# Editing a nanobody against a putative anti-sigma factor antagonist

Target, a putative anti-sigma factor antagonist from unclassified bacteria: MELMIERDGARVNIKPEEEIHFDNYKEVEAAIVKEIEAGATEVSLDLSNVTTLYSMTLGMFNKIAAAISEKGGRFVLTNINSDIRKVMKATRLDKIITVR

Starting nanobody (both chains numbered sequentially): QVQLVESGGGLVQAGGSLRLSCTASGRTFSIRAMAWFRQAPGKERDRVSAIHLILGETWYHDSVKGRFTISRDNAKNTVYLQMNSLKPEDTAVYYCAAGTAYDIYDDENYDYWGQGTQVTVSS

Every structure and every statement about binding here comes from computation rather than measurement.

## Candidate 1: E57→T

E57→T, in the nanobody's CDR2, is predicted to be severely damaging. The glutamate lies against target Y54 and hydrogen-bonds to both the backbone and side chain of target S55. With threonine, no reliable binding pose emerges, perhaps because a short, neutral side chain cannot replace those bonds. E57 stays.

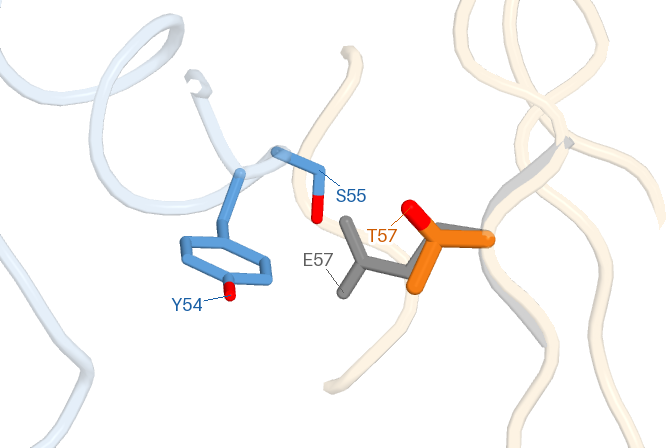
E57→T overlaid on the earlier pose, with the old side chain in gray, the new one in orange, and target Y54 and S55 in blue. Each close-up shows one of several predicted models, with close polar atoms joined by dashes; the text counts only contacts that most of the models share.

## Candidate 2: F29→S and A33→I

Together, F29→S and A33→I in CDR1 are predicted to be advantageous. Neither position touches the target consistently before or after, so contacts do not explain the gain, and neither edit can be credited alone. Both enter the working design.

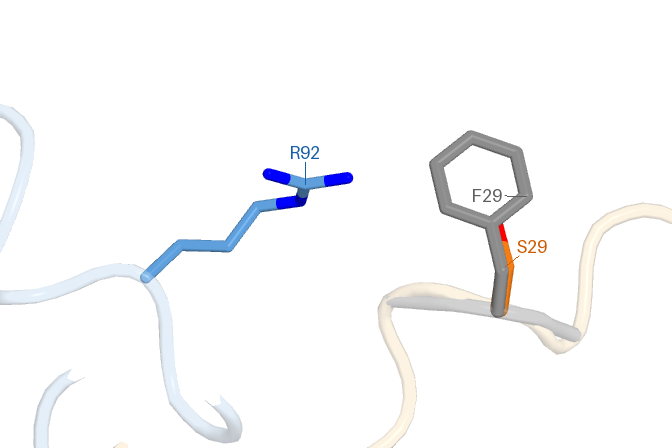
F29→S, shown with target R92.

## Candidate 3: R32→F

The prediction for R32→F in CDR1 is advantageous. Arginine's hydrogen bond to the backbone of target T91 gives way to a ring resting against that residue, and binder I104 gains contact with target S55. A nonpolar surface may suit this helix end better than a flexible, charged side chain. F32 is carried forward.

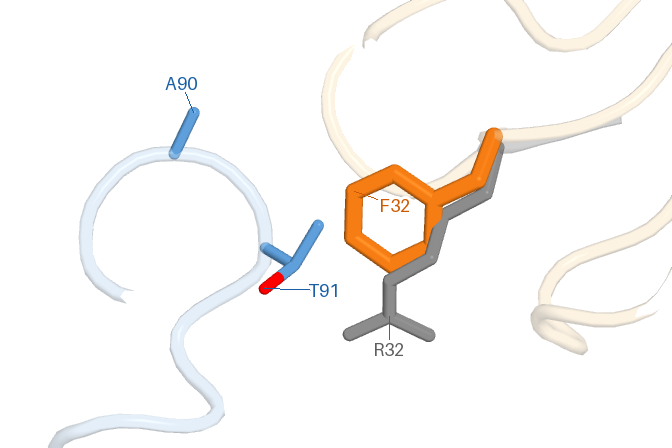
R32→F beside target A90 and T91.

## Candidate 4: S29→R, I54→A and L55→H

Combining S29→R, I54→A and L55→H is predicted to be highly damaging. In the working design, S29 only grazes target R92, while in CDR2, I54 covers target A90 and T91 and L55 nestles among target Y54, S55, L58 and V87. The candidate cannot be placed with confidence. Losing hydrophobic bulk from CDR2 is a plausible cause, though the edits are not separated here. None is kept.

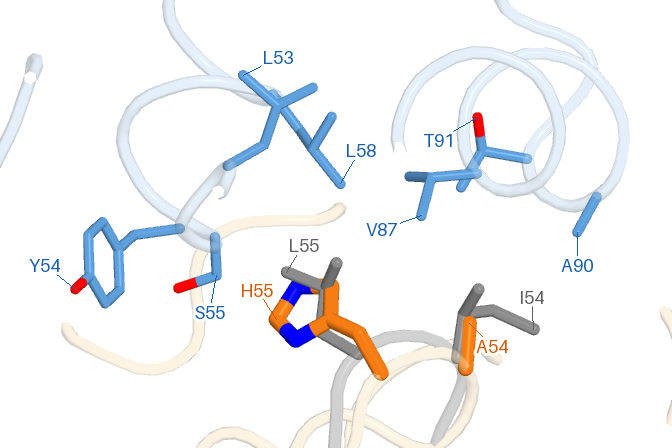
L55→H and I54→A overlaid on the earlier pose, near target Y54, L58, V87, A90 and T91.

## Candidate 5: A101→G

A101→G in CDR3 is predicted to be tolerated, with essentially no change. Neither residue makes a lasting target contact, which suggests the methyl group contributes little. The working design retains A101.

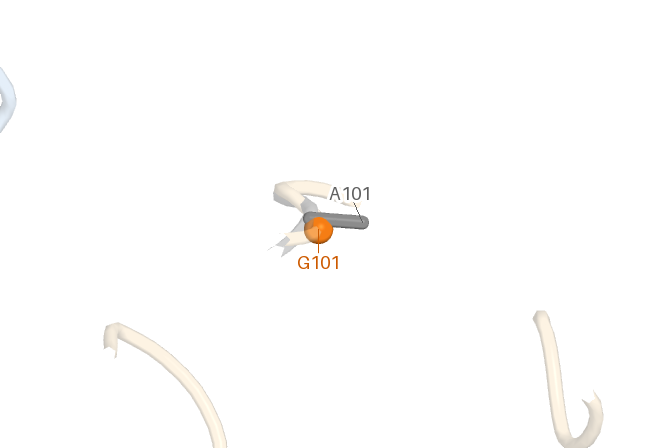
A101→G, with no target residue near enough to draw.

## Candidate 6: F32→H and Y102→I

F32→H with Y102→I comes out as strongly damaging in the prediction. Histidine only brushes target T91, where phenylalanine sat closely. In CDR3, isoleucine still meets target L58, N62 and L93 but loses tyrosine's packing and hydrogen bond at target T91. Binder E57 also slips off target Y54. Both edits loosen the hold on T91, which may explain the decline, and both are dropped.

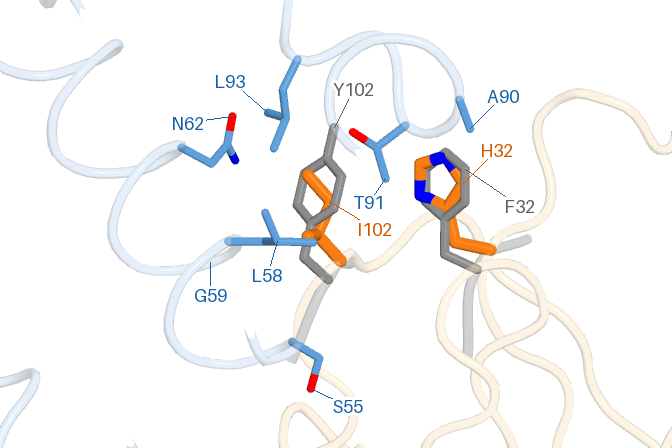
Y102→I and F32→H with target L58, N62, T91 and L93.

## Candidate 7: H52→N, I54→V and A101→G

H52→N, I54→V and A101→G are jointly predicted to be advantageous. In CDR2, N52 hydrogen-bonds to target S55, which histidine merely leaned on, and V54 keeps target T91 while giving up A90. G101 has no stable contact. Around target S55, binder Y105 gains packing, L55 loses it, and the I104 backbone loses a hydrogen bond.

Since A101→G alone changes little, the CDR2 edits are the likelier source of the gain, possibly because a compact amide pairs well with the serine hydroxyl. All three join the working design.

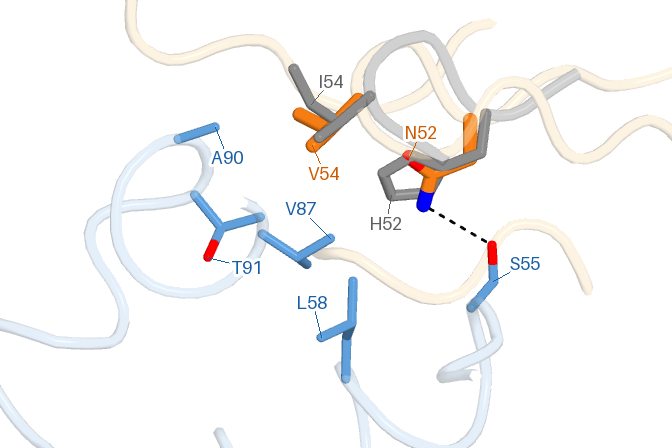
I54→V and H52→N near target S55, A90 and T91.

## Candidate 8: I33→S, Y102→W and D111→A

The set I33→S, Y102→W and D111→A is predicted to be very damaging. Binder positions 33 and 111 have no regular target contact in either form. Tryptophan retains tyrosine's packing partners but lacks its hydrogen bond to the target T91 backbone. The larger ring may fit poorly, or the other edits may disturb the loops; the contacts cannot distinguish these. The working design stands.

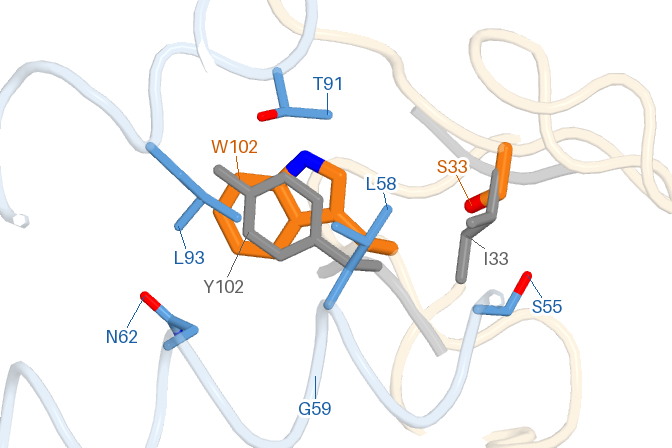
Y102→W and I33→S with target L58, N62, T91 and L93.

## Candidate 9: L55→R and Y102→L

For L55→R with Y102→L, the predicted effect is severely damaging. Beforehand, L55 sits against target Y54, L58 and V87, and Y102 spans target L58, N62, T91 and L93. Afterwards there is no dependable pose. A charge in a largely nonpolar patch could be responsible, as could the missing aromatic ring. Both edits are discarded.

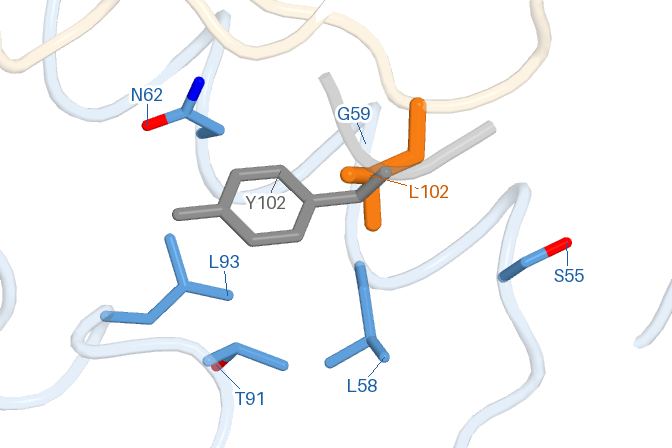
Y102→L among target L58, N62, T91 and L93.

## Candidate 10: L55→V

L55→V is predicted to be damaging. Valine keeps target V87 but no longer reaches target Y54 or L58. Hydrophobic character alone seems insufficient, and leucine's extra length probably lets it bridge the patch. L55 remains.

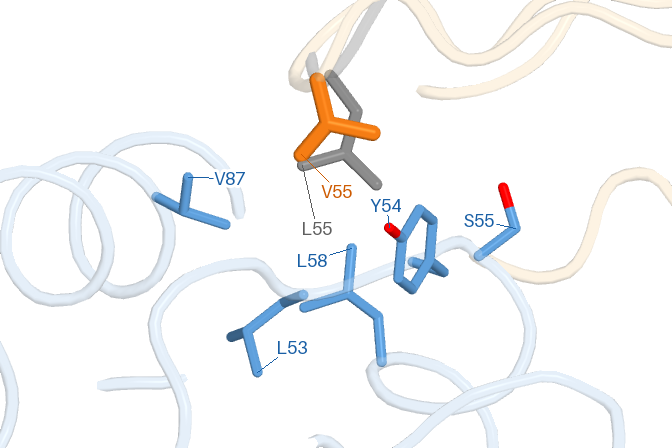
L55→V beside target Y54, L58 and V87.

## Candidate 11: D103→S and Y105→F

In CDR3, the pair D103→S and Y105→F is predicted to be damaging. D103 rests on target S55 and M56, and Y105 on target S55, whereas their replacements only skim those residues. Binder L55 picks up target L53, apparently too little to offset the looser CDR3 fit. Neither edit is adopted.

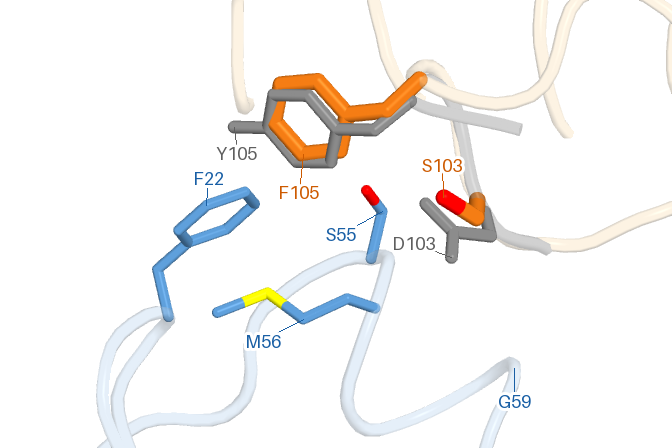
D103→S and Y105→F with target F22, S55, M56 and G59.

## Candidate 12: S29→R

On its own, S29→R is predicted to be tolerated, performing about as well as the working design. The hydrogen bond from the S29 backbone to target R92 disappears, and arginine brings a like charge near R92. That this costs so little suggests a forgiving position, and points to the CDR2 edits as the trouble in candidate 4. S29 stays.

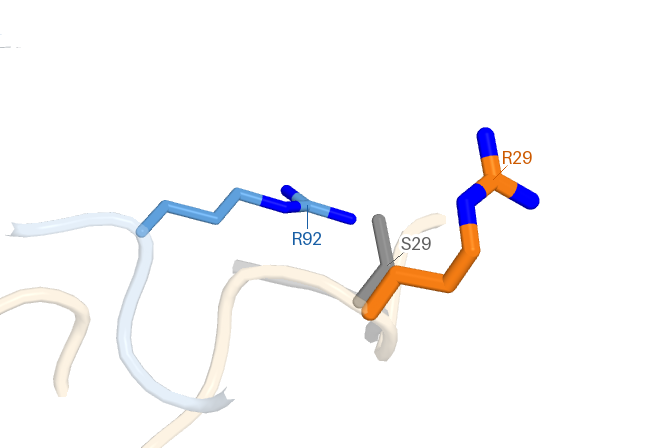
S29→R next to target R92.

## Candidate 13: E57→Q

E57→Q is predicted to be highly damaging. Glutamate lies against target Y54 and S55 and hydrogen-bonds to the serine's backbone and side chain, while glutamine yields no trustworthy pose. The two are almost the same size, so this result and E57→T together suggest that the carboxylate itself matters, with its charge and its accepting oxygens. The working design keeps E57.

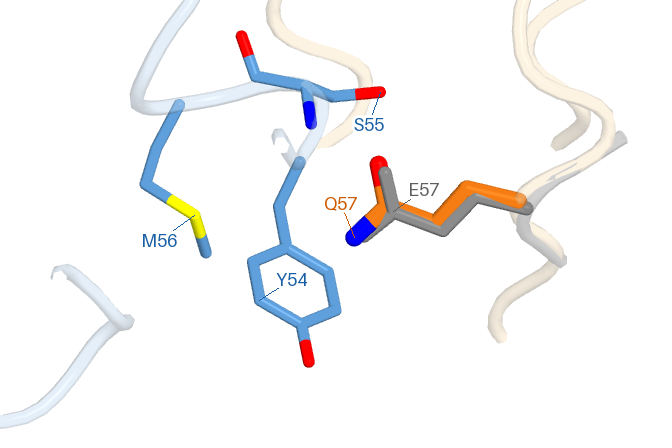
E57→Q overlaid on the earlier pose, with target Y54, S55 and M56.

## Candidate 14: V54→N

Prediction marks V54→N as strongly damaging. Asparagine touches target T91 just as valine does, though binder Y105 loses target S55. These modest shifts hardly explain so large a drop. One possibility is that the amide sheds water against the target without gaining a hydrogen bond in return. V54 is retained.

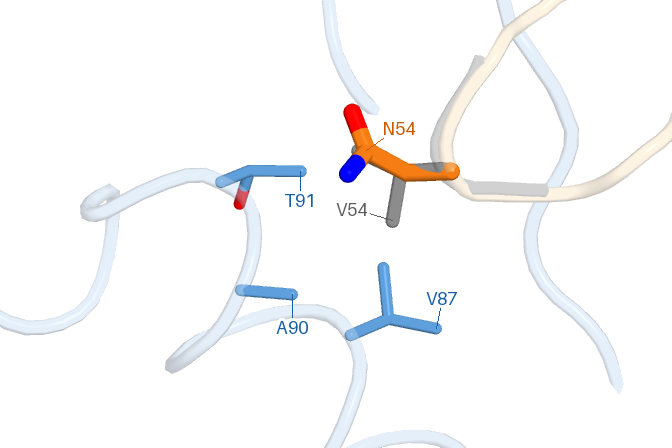
V54→N near target V87, A90 and T91.

## Candidate 15: S29→D, Y102→F and D103→N

S29→D, Y102→F and D103→N are predicted to be tolerated as a group, with no clear gain or loss. D29 preserves the backbone hydrogen bond to target R92, and N103 still lies against target S55 and M56. F102 keeps all of tyrosine's contacts except the hydrogen bond to the target T91 backbone.

Unless the other edits compensate, the ring matters more than the hydroxyl, so losing that same bond is unlikely to explain candidate 8 by itself. The working design is unchanged.

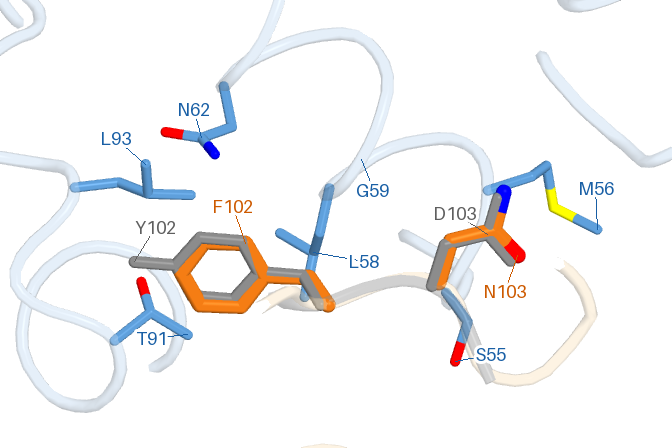
Y102→F and D103→N with target S55, M56, L58, N62, T91 and L93.

## Candidate 16: Y102→N and Y105→M

Pairing Y102→N with Y105→M is predicted to be severely damaging. Y102 covers target L58, N62, T91 and L93, and Y105 adjoins target S55; without them, the nanobody finds no convincing placement. A small amide and a flexible thioether probably cannot replace the broad aromatic surfaces, although each edit's share is unknown. Both tyrosines stay.

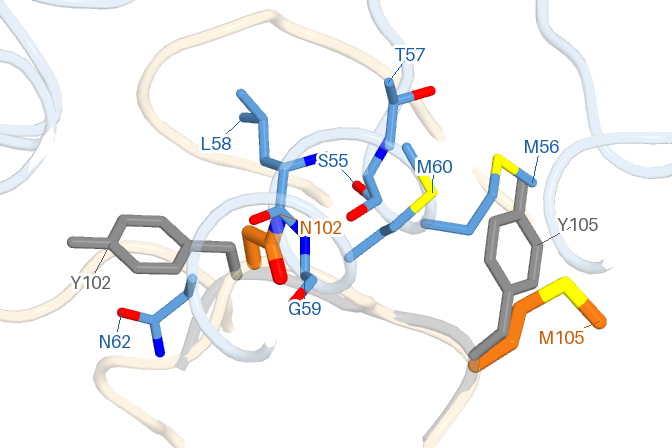
Y102→N and Y105→M overlaid on the earlier pose, near target S55, M56, L58 and N62.

## Candidate 17: V54→E, Y105→F and D106→I

The combination of V54→E, Y105→F and D106→I is predicted to be damaging. E54 reaches target A90 as well as T91, F105 only grazes target S55, and I106 loses aspartate's faint contact with target K63. Binder N52 trades its hydrogen bond to target S55 for simple packing, while binder L55 gains target L53 and S55. The added contacts may be outweighed by a charge at position 54 or by the weaker engagement of N52 and F105. These edits are left out.

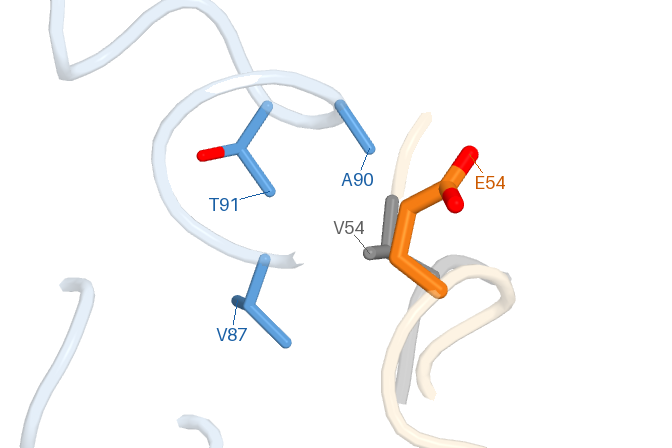
V54→E beside target V87, A90 and T91.

## The resulting design: F29→S, R32→F, A33→I, H52→N, I54→V and A101→G

Candidate 7, which inherits the edits of candidates 2 and 3, is the best overall. It is predicted to bind far better than the starting nanobody, and its interface is modelled with confidence.

Final sequence: QVQLVESGGGLVQAGGSLRLSCTASGRTSSIFIMAWFRQAPGKERDRVSAINLVLGETWYHDSVKGRFTISRDNAKNTVYLQMNSLKPEDTAVYYCAAGTGYDIYDDENYDYWGQGTQVTVSS

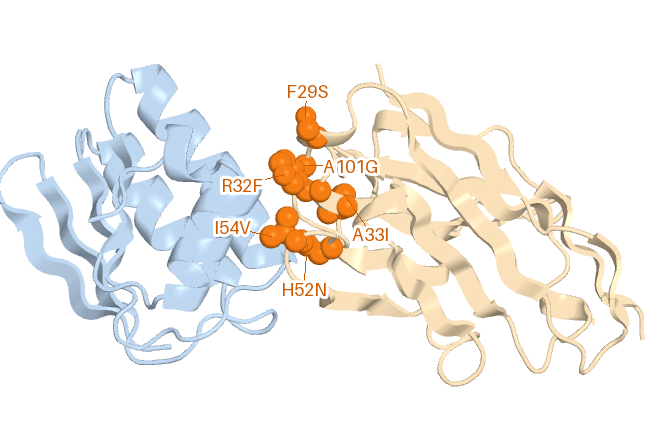
The whole final complex, with the target in pale blue, the binder in pale orange and side chains that differ from the start as orange spheres.

## What this target wants from a binder

Around target S55, the predictions favor hydrogen-bonding partners: glutamate at binder position 57 above all, and asparagine at 52, although its benefit appears only alongside other edits. Binder D103 and Y105 add close packing here, and asparagine seems acceptable at 103.

Across target L58, V87, T91 and L93, they favor nonpolar side chains of suitable size. On the binder, that means leucine at 55, valine or isoleucine at 54, phenylalanine at 32, and tyrosine or phenylalanine at 102. Binder positions 29 and 101 appear permissive, and the joint benefit of S29 and I33 remains unexplained.

The predictions argue most directly against threonine or glutamine at binder position 57, valine at 55 and asparagine at 54. On the less certain evidence of combined edits, they also discourage polar or charged residues at 55, nonaromatic residues or tryptophan at 102, and replacing Y105.